A histidine in a loop, flanked by a glutamate and a threonine, marks the middle of the site on this target, a DUF4254 domain-containing protein from an unclassified Blastococcus. To one side lies a helix ending in a leucine-rich patch, and to the other a strand and an acidic loop. The binder is a 93-residue minibinder. All structures here, and every gain, loss or tie, come from computation rather than measurement.

Target sequence: MADRTPTVVELMAEHTDAFLWNRSPDQQPDDDYVVDPAALGISPELVARLATWNVEWSRRALDLGGPGDRVVEAAAWAREGLRLAHRLQNEFDALGHDIDVRCAHDDDPRPLRERRGP

Starting binder: SVRLTEEQADIIIEALEKQLSALEEDPSALTEKMYRAVRHLYVTLSMFKGLDPDEVDIEGMDADEMIEFLEFLIEEFEEVKATGKSVRRKRPR

The predicted pose of the binder on its target:
């Protein structure tokens, strides 16, 4: 069964093992919404870093007993997400995939290729 | 498809147990942060259990209601952890 290669993927943290989401405009309703980066040839090292970043979101989101303001920690986590999204874009490009990467945790709507990575 | 890893399940269950203990000791531990965290977790659980994530008025709960709800969530996430089942995640309509 041939799944269509996505044309737009979004990095977004969730309380599951998924963090990469199919946002392609021509995606069918019954397609799997989750994108498997290993199946697309993304390096195991980057996959592991993305998974770690996603788990950190779960810890941060659920840490209700910590002292102080979490604004700085949230900003640092979001900046790391953007860095990982840029790496993901670079790996897709190097592999010859025609896939645009977006980061859900960054407010800048410009394509990552048009932006200087952090 | 998505699944809940054992590591993520442990993080969730430990957090729920901490929240439950905090509320049992002091009802004023019920905060906007707790409502938000519990909302996120219920949405997650709903995917694995086929529940309607909008059916429960989490934000309207008092401390006693939240205690009962936290106990429910702990039991359900233990079950999801034990089964290890993947669920297909379809594009939202």
């Amino acid at each position: 069964m041939a799944d269509r290669t996505p044309t737009v993927v979004e990095l977004m943290a969730e309380h599951t093992d998924a963090f990469l989401w199919n946002r392609s405009p021509d995606q069918q309703p019954d397609d799997d919404y989750v994108v498997d980066p290993a199946a697309l040839g993304i390096s195991p090292e980057l996959v592991a870093r993305l998974a770690t970043w996603n788990v950190e979101w779960s810890r941060r989101a659920l840490d209700l007993g910590g002292p102080g303001d979490r604004v700085v920690e949230a900003a640092a986590w979001a900046r790391e997400g953007l860095r990982l999204a840029h790496r993901l874009q670079n790996e897709f490009d190097a592999l010859g995939h025609d896939i645009d990467v977006r980061c859900a945790h960054d407010d800048d709507p410009r394509p990552l290729r048009e932006r200087r990575g952090p | 498809s998505v699944r809940l890893t054992e590591e993520q399940a442990d993080i969730i269950i430990e957090a729920l147990e901490k929240q439950l203990s905090a509320l049992e000791e002091d009802p004023s531990a019920l905060t906007e942060k707790m409502y938000r965290a519990v909302r996120h977790l219920y949405v997650t659980l709903s995917m694995f259990k086929g529940l309607d994530p909008d059916e429960v008025d989490i934000e309207g709960m008092d401390a006693d209601e939240m205690i009962e709800f936290l106990e429910f969530l702990i039991e359900e996430f233990e079950e999801v952890k034990a089964t290890g089942k993947s669920v297909r995640r379809k594009r939202p309509r």

The binder's first two helices cover the target's H15, T16, L62 and L64, and binder E7 forms a salt bridge with target R59. The binder's N-terminus runs along target T16 to A18, while its basic C-terminal tail lies against target D30 to V34. Mutations are always in the binder, and each variant is compared with the parent, the best design so far.

The first variant, R91W/P92L, leaves the modelled interaction about as strong as before. In the binder's tail, R91 rests on target Q27 and Y33, and P92 on Y33. The tryptophan only grazes Y33, and the leucine brushes target E14, R23 and Y33. The added hydrophobic bulk finds no close fit, and the parent stays.

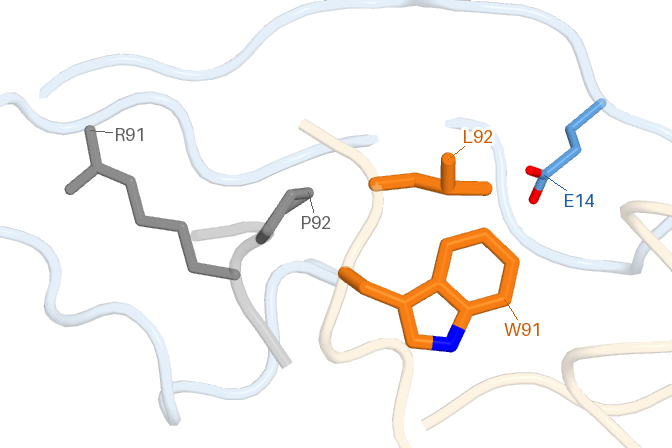
R91W/P92L near target E14, with the old binder laid onto the new pose, old side chains in gray, new ones in orange and target residues in blue. These views use one predicted model apiece and draw its polar contacts as dashes; the text goes by what most predictions agree on, which may be fewer bonds.

F48A is less likely to bind, by the model. The phenylalanine, in the binder's second helix, lies against target T16, which alanine is too short to reach. Binder H40 gains a hydrogen bond to target E14, but Q8 and R88 lose theirs to the backbone of target D17 and D30. The ring may help seat the whole binder.

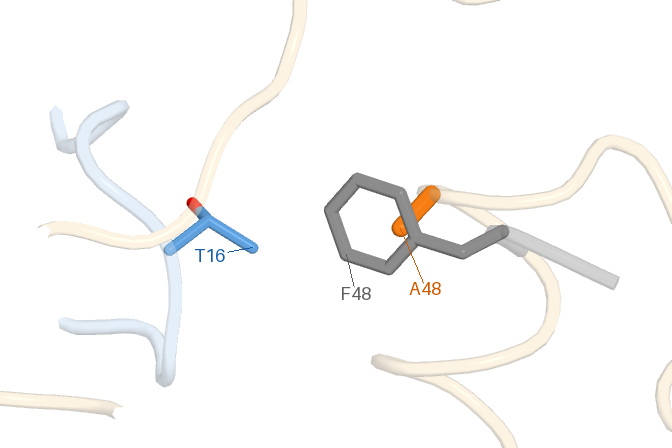
F48A beside target T16.

With E7D/A15R, the modelled interaction gets much weaker. Both positions are in the first helix. Aspartate keeps the charge of E7 but is one methylene shorter, and it loses the salt bridge to target R59 and the contact with V55. Arginine still touches target L62, as A15 does, but brings a long, charged side chain to a nonpolar spot. Either mutation could be responsible.

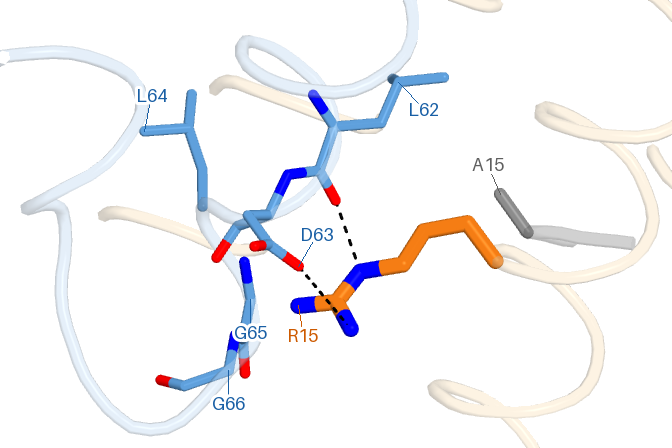
A15R beside target L62, D63, L64, G65 and G66.

F48M weakens the modelled interaction. Methionine is hydrophobic and fairly large, yet it only skims target H15 and T16, and the salt bridge from binder R89 to target E14 disappears. A flexible chain seems a poor substitute for the broad, rigid face of the ring.

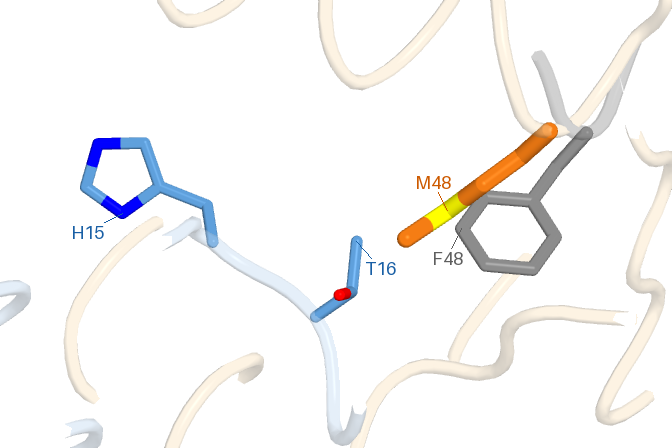
F48M beside target H15 and T16.

R93K makes no real difference to predicted binding. Neither side chain holds a steady contact with the target from the binder's last position, and the positive charge is preserved, so there is little to gain or lose.

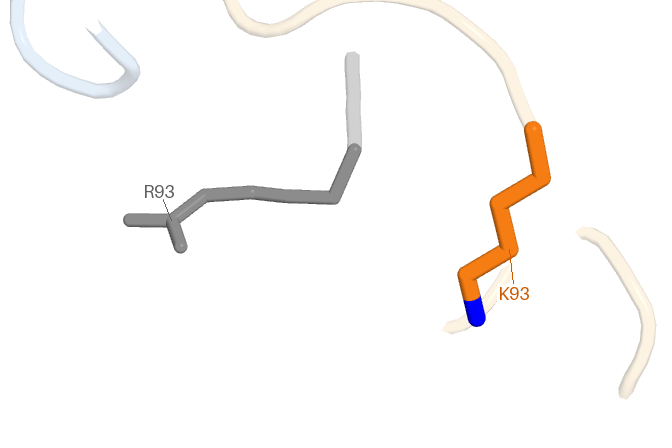
R93K, with the old binder laid onto the new pose and no target residue close enough to be drawn.

Q8N/R91F is more likely to bind, by the model, and becomes the parent. In the first helix, Q8 hydrogen-bonds to the backbone of target T16 and D17 and touches T16 and V55. The shorter asparagine keeps the D17 bond and the T16 contact, and binder L4 now settles against T16 too. In the tail, phenylalanine retains the contact with target Y33 but not Q27. A closer fit around T16 or an aromatic pairing with Y33 could explain the gain, but the two mutations are not tested apart.

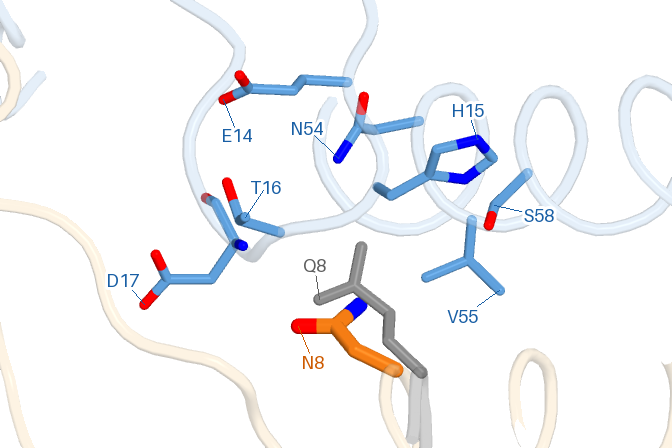
Q8N among target E14, H15, T16, D17, N54, V55 and S58.

For N8M/F48I, binding is far less likely by the model, which finds no reliable placement for the binder. Both original residues touch target T16. Methionine lacks the amide with which N8 bonds to the backbone of target D17, and the branched isoleucine lacks the flat ring of F48. Disturbing two supports of one loop may be too much, though their separate effects are unknown.

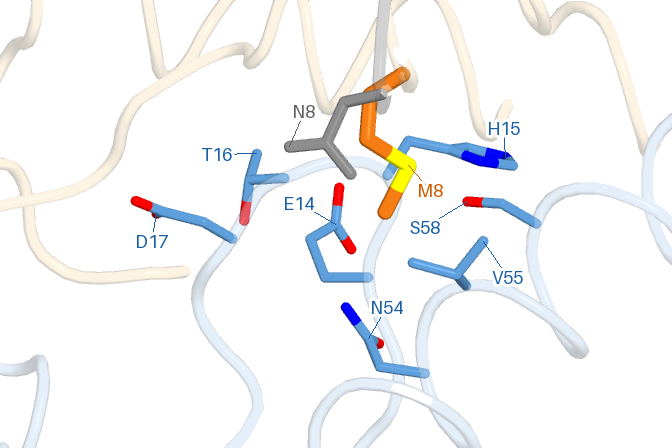
N8M with target E14, H15, T16, D17, N54, V55 and S58.

The modelled interaction gets weaker with F48S. Small, polar serine loses the contact with target T16, and binder R88 no longer rests on target D32. Binder H40 gains a hydrogen bond to target E14, as it does with alanine and methionine here, but again this does not compensate. All three single replacements point to a need for the aromatic ring.

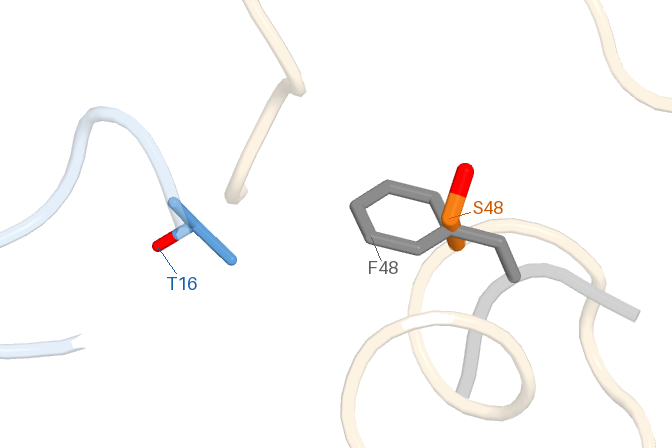
F48S beside target T16.

P92M strengthens the modelled interaction and is carried forward. In the current parent, this tail proline touches target M12. Methionine instead lies against target W21 and Y33, and its pliable, sulfur-containing chain is well suited to aromatic surfaces. Binder F91 gives up its own contact with Y33. Leucine at 92 brought no gain, but it came with R91W in an earlier parent, so the comparison is loose.

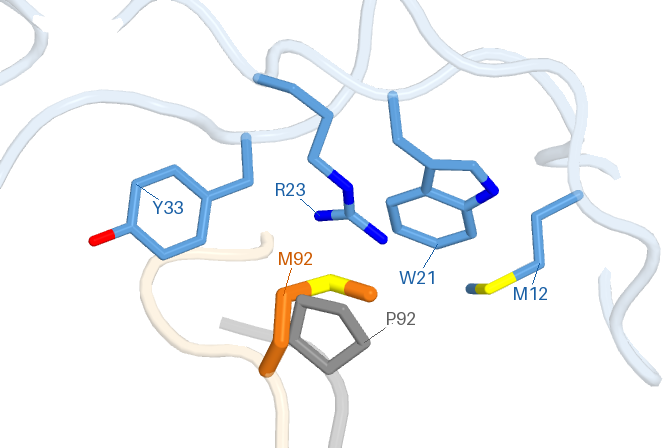
P92M among target M12, W21, R23 and Y33.

R88Y lowers the predicted likelihood of binding. R88 reaches from the tail into the target's acidic loop, hydrogen-bonding to the backbone of D30 and forming a salt bridge with D32. Uncharged tyrosine makes no lasting contact. Backbone hydrogen bonds from binder S1 to target D32 and from binder R89 to target Y33 also go, which suggests that this arginine helps hold both ends of the binder in place.

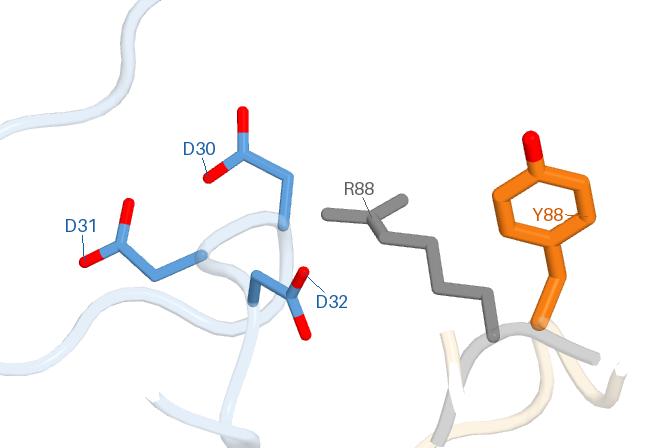
R88Y beside target D30, D31 and D32.

Under H40D, the modelled interaction is essentially unchanged, and the parent is kept. From the second helix, H40 leans on target H15 and W57, whereas aspartate only brushes H15. Losing those contacts and placing a negative charge near target E14 might be expected to hurt, and the contacts do not explain why it is tolerated.

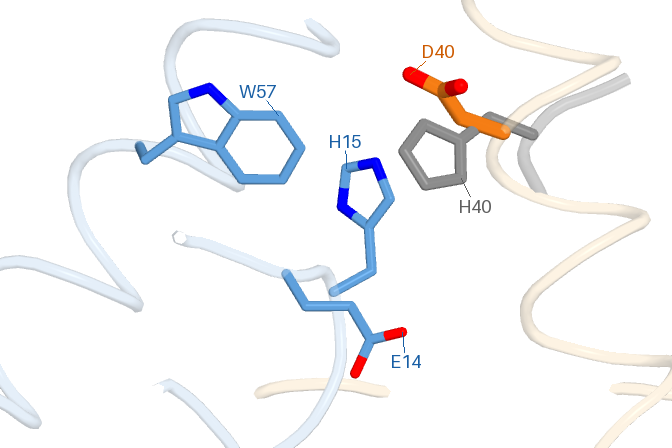
H40D near target E14, H15 and W57.

R89A makes binding more likely, by the model, and gives the next parent. The arginine lies across target W21 and V34 while its backbone pairs with that of target Y33. Alanine sheds the side-chain contacts, keeps the pairing and adds a hydrogen bond from its backbone to target D32. Binder M47 also comes to rest on target E14. This position seems to work through its main chain, which a small side chain may allow to sit better.

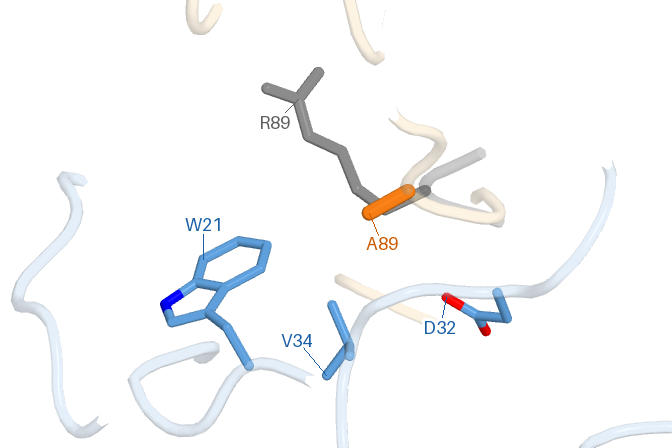
R89A near target W21, D32 and V34.

T5Q/R88Q weakens the modelled interaction sharply. At position 5, near the N-terminus, threonine and glutamine alike only graze target D17. Glutamine at 88 still touches target D32, but lacks the arginine's charge and its hydrogen bond to the D30 backbone. Elsewhere, binder L4 leaves target T16, and binder E7 loses target V55 and R59. The result agrees with R88Y, although T5Q, which is close to L4 and E7, may share the blame.

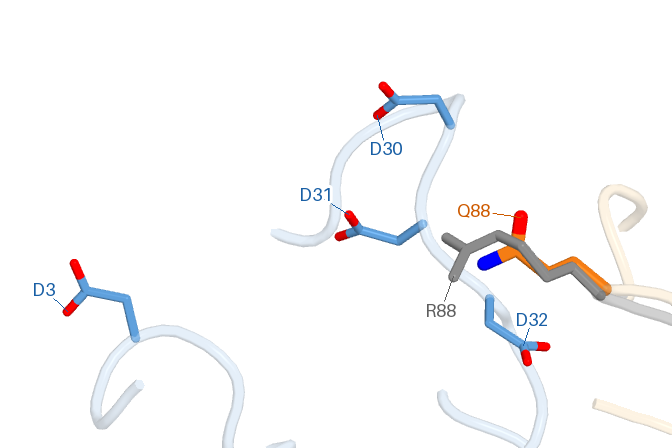
R88Q with target D3, D30, D31 and D32.

By the model, S1I is less likely to bind. The binder's first residue keeps its backbone hydrogen bond to target D32, while binder T44 and M47 lose their contacts with target E14. A bulky hydrophobic group may sit poorly beside the acidic loop, but the local contacts do not account for the loss.

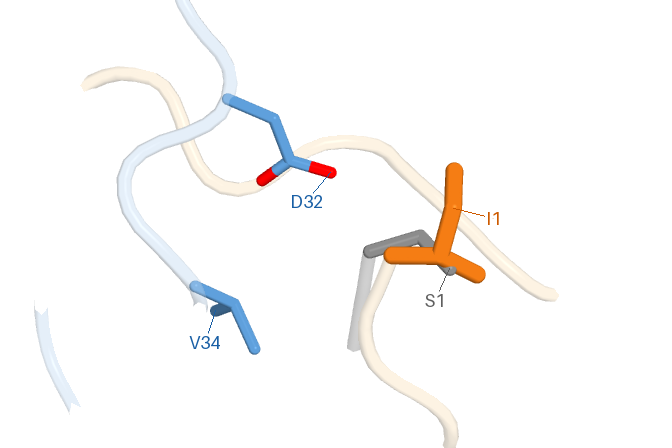
S1I beside target D32 and V34.

Predicted binding holds about level with K90Q. The tail lysine only skirts target D30, D31 and Y33. Glutamine rests on D30 and hydrogen-bonds to its backbone, but removes a positive charge near the acidic loop. The two effects may cancel, and the lysine stays.

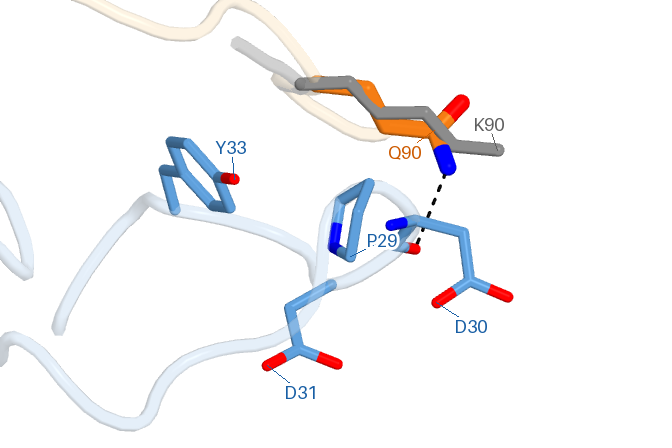
K90Q near target P29, D30, D31 and Y33.

T5S/E7R gives a much weaker modelled interaction. Serine forms hydrogen bonds to target D17, which T5 hardly reaches. Arginine at 7, however, replaces the salt bridge to target R59 with a like charge and only grazes target A51 and V55. Binder L4 and N8 also lose their hold on target T16. Charge reversal is the likelier cause, in keeping with E7D/A15R, but neither variant changes E7 alone.

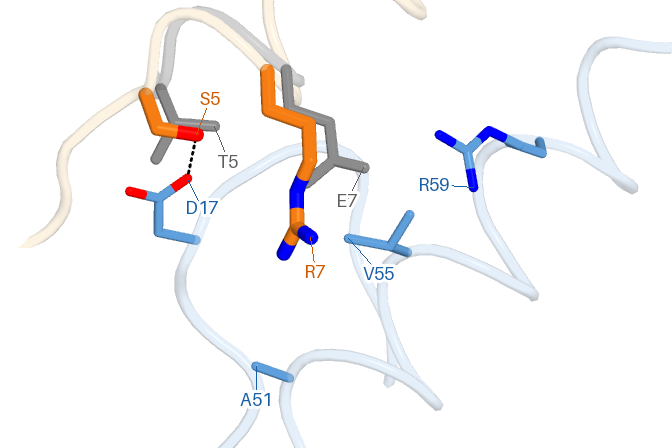
T5S/E7R with target D17, A51, V55 and R59.

With I12R, the model makes binding far less likely and yields no trustworthy complex. I12, in the first helix, has only glancing contact with target H15 and L62, but it sits between the binder's contact residues N8 and A15. A long, charged side chain there probably crowds the interface or disturbs the packing of the binder's own helices. A residue with little direct contact can still be hard to replace.

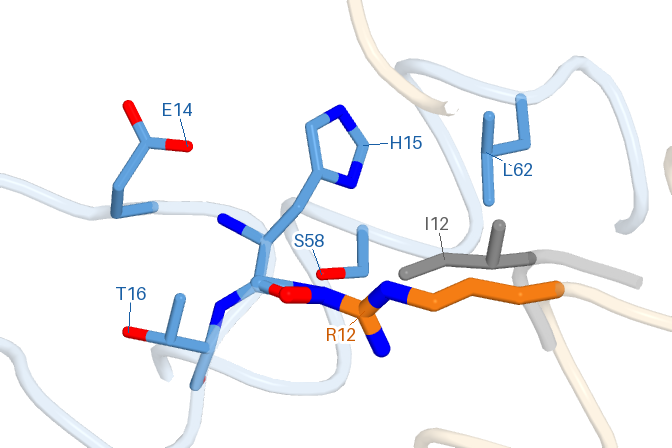
I12R among target E14, H15, T16, S58 and L62.

The best design overall carries Q8N/R89A/R91F/P92M. By the model it is far more likely to bind than the starting design, and its interface is predicted with confidence.

Final binder: SVRLTEENADIIIEALEKQLSALEEDPSALTEKMYRAVRHLYVTLSMFKGLDPDEVDIEGMDADEMIEFLEFLIEEFEEVKATGKSVRAKFMR

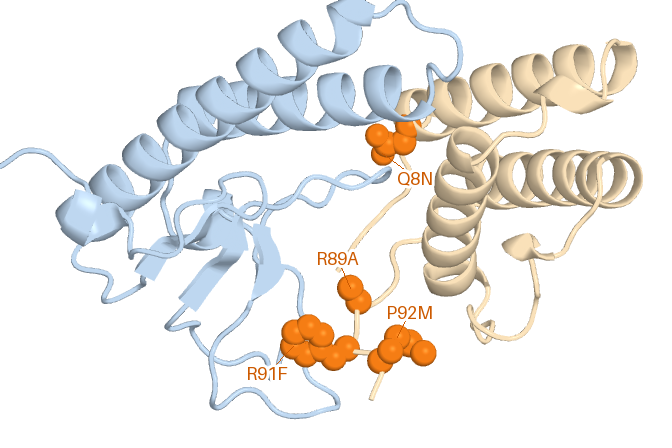
The final complex, with the target in pale blue, the binder in pale orange and the side chains that differ from the start as orange spheres.

The predictions favor a binder that holds the target's H15 to D17 loop closely. An aromatic ring at binder 48 and a short amide at 8 meet T16, supported by V2 and L4, while R3 pairs with the backbone of D17. Binder A15, M34, A37 and L41 give nonpolar cover to target L62 and L64. Two charged residues appear worth keeping: glutamate at 7 for target R59, on the evidence of double mutants, and arginine at 88 for the acidic loop at D30 to D32.

In the tail, the predictions favor alanine at 89, where the backbone does the bonding, and methionine at 92, near target W21 and Y33. Positions 40, 90 and 93 tolerate the changes tried. They disfavor replacing F48 with a small or flexible residue, removing the charge at 88, or putting isoleucine at 1 or arginine at 12. Shortening or reversing the acid at 7 and placing arginine at 15 are also best avoided, though each was seen only alongside another mutation.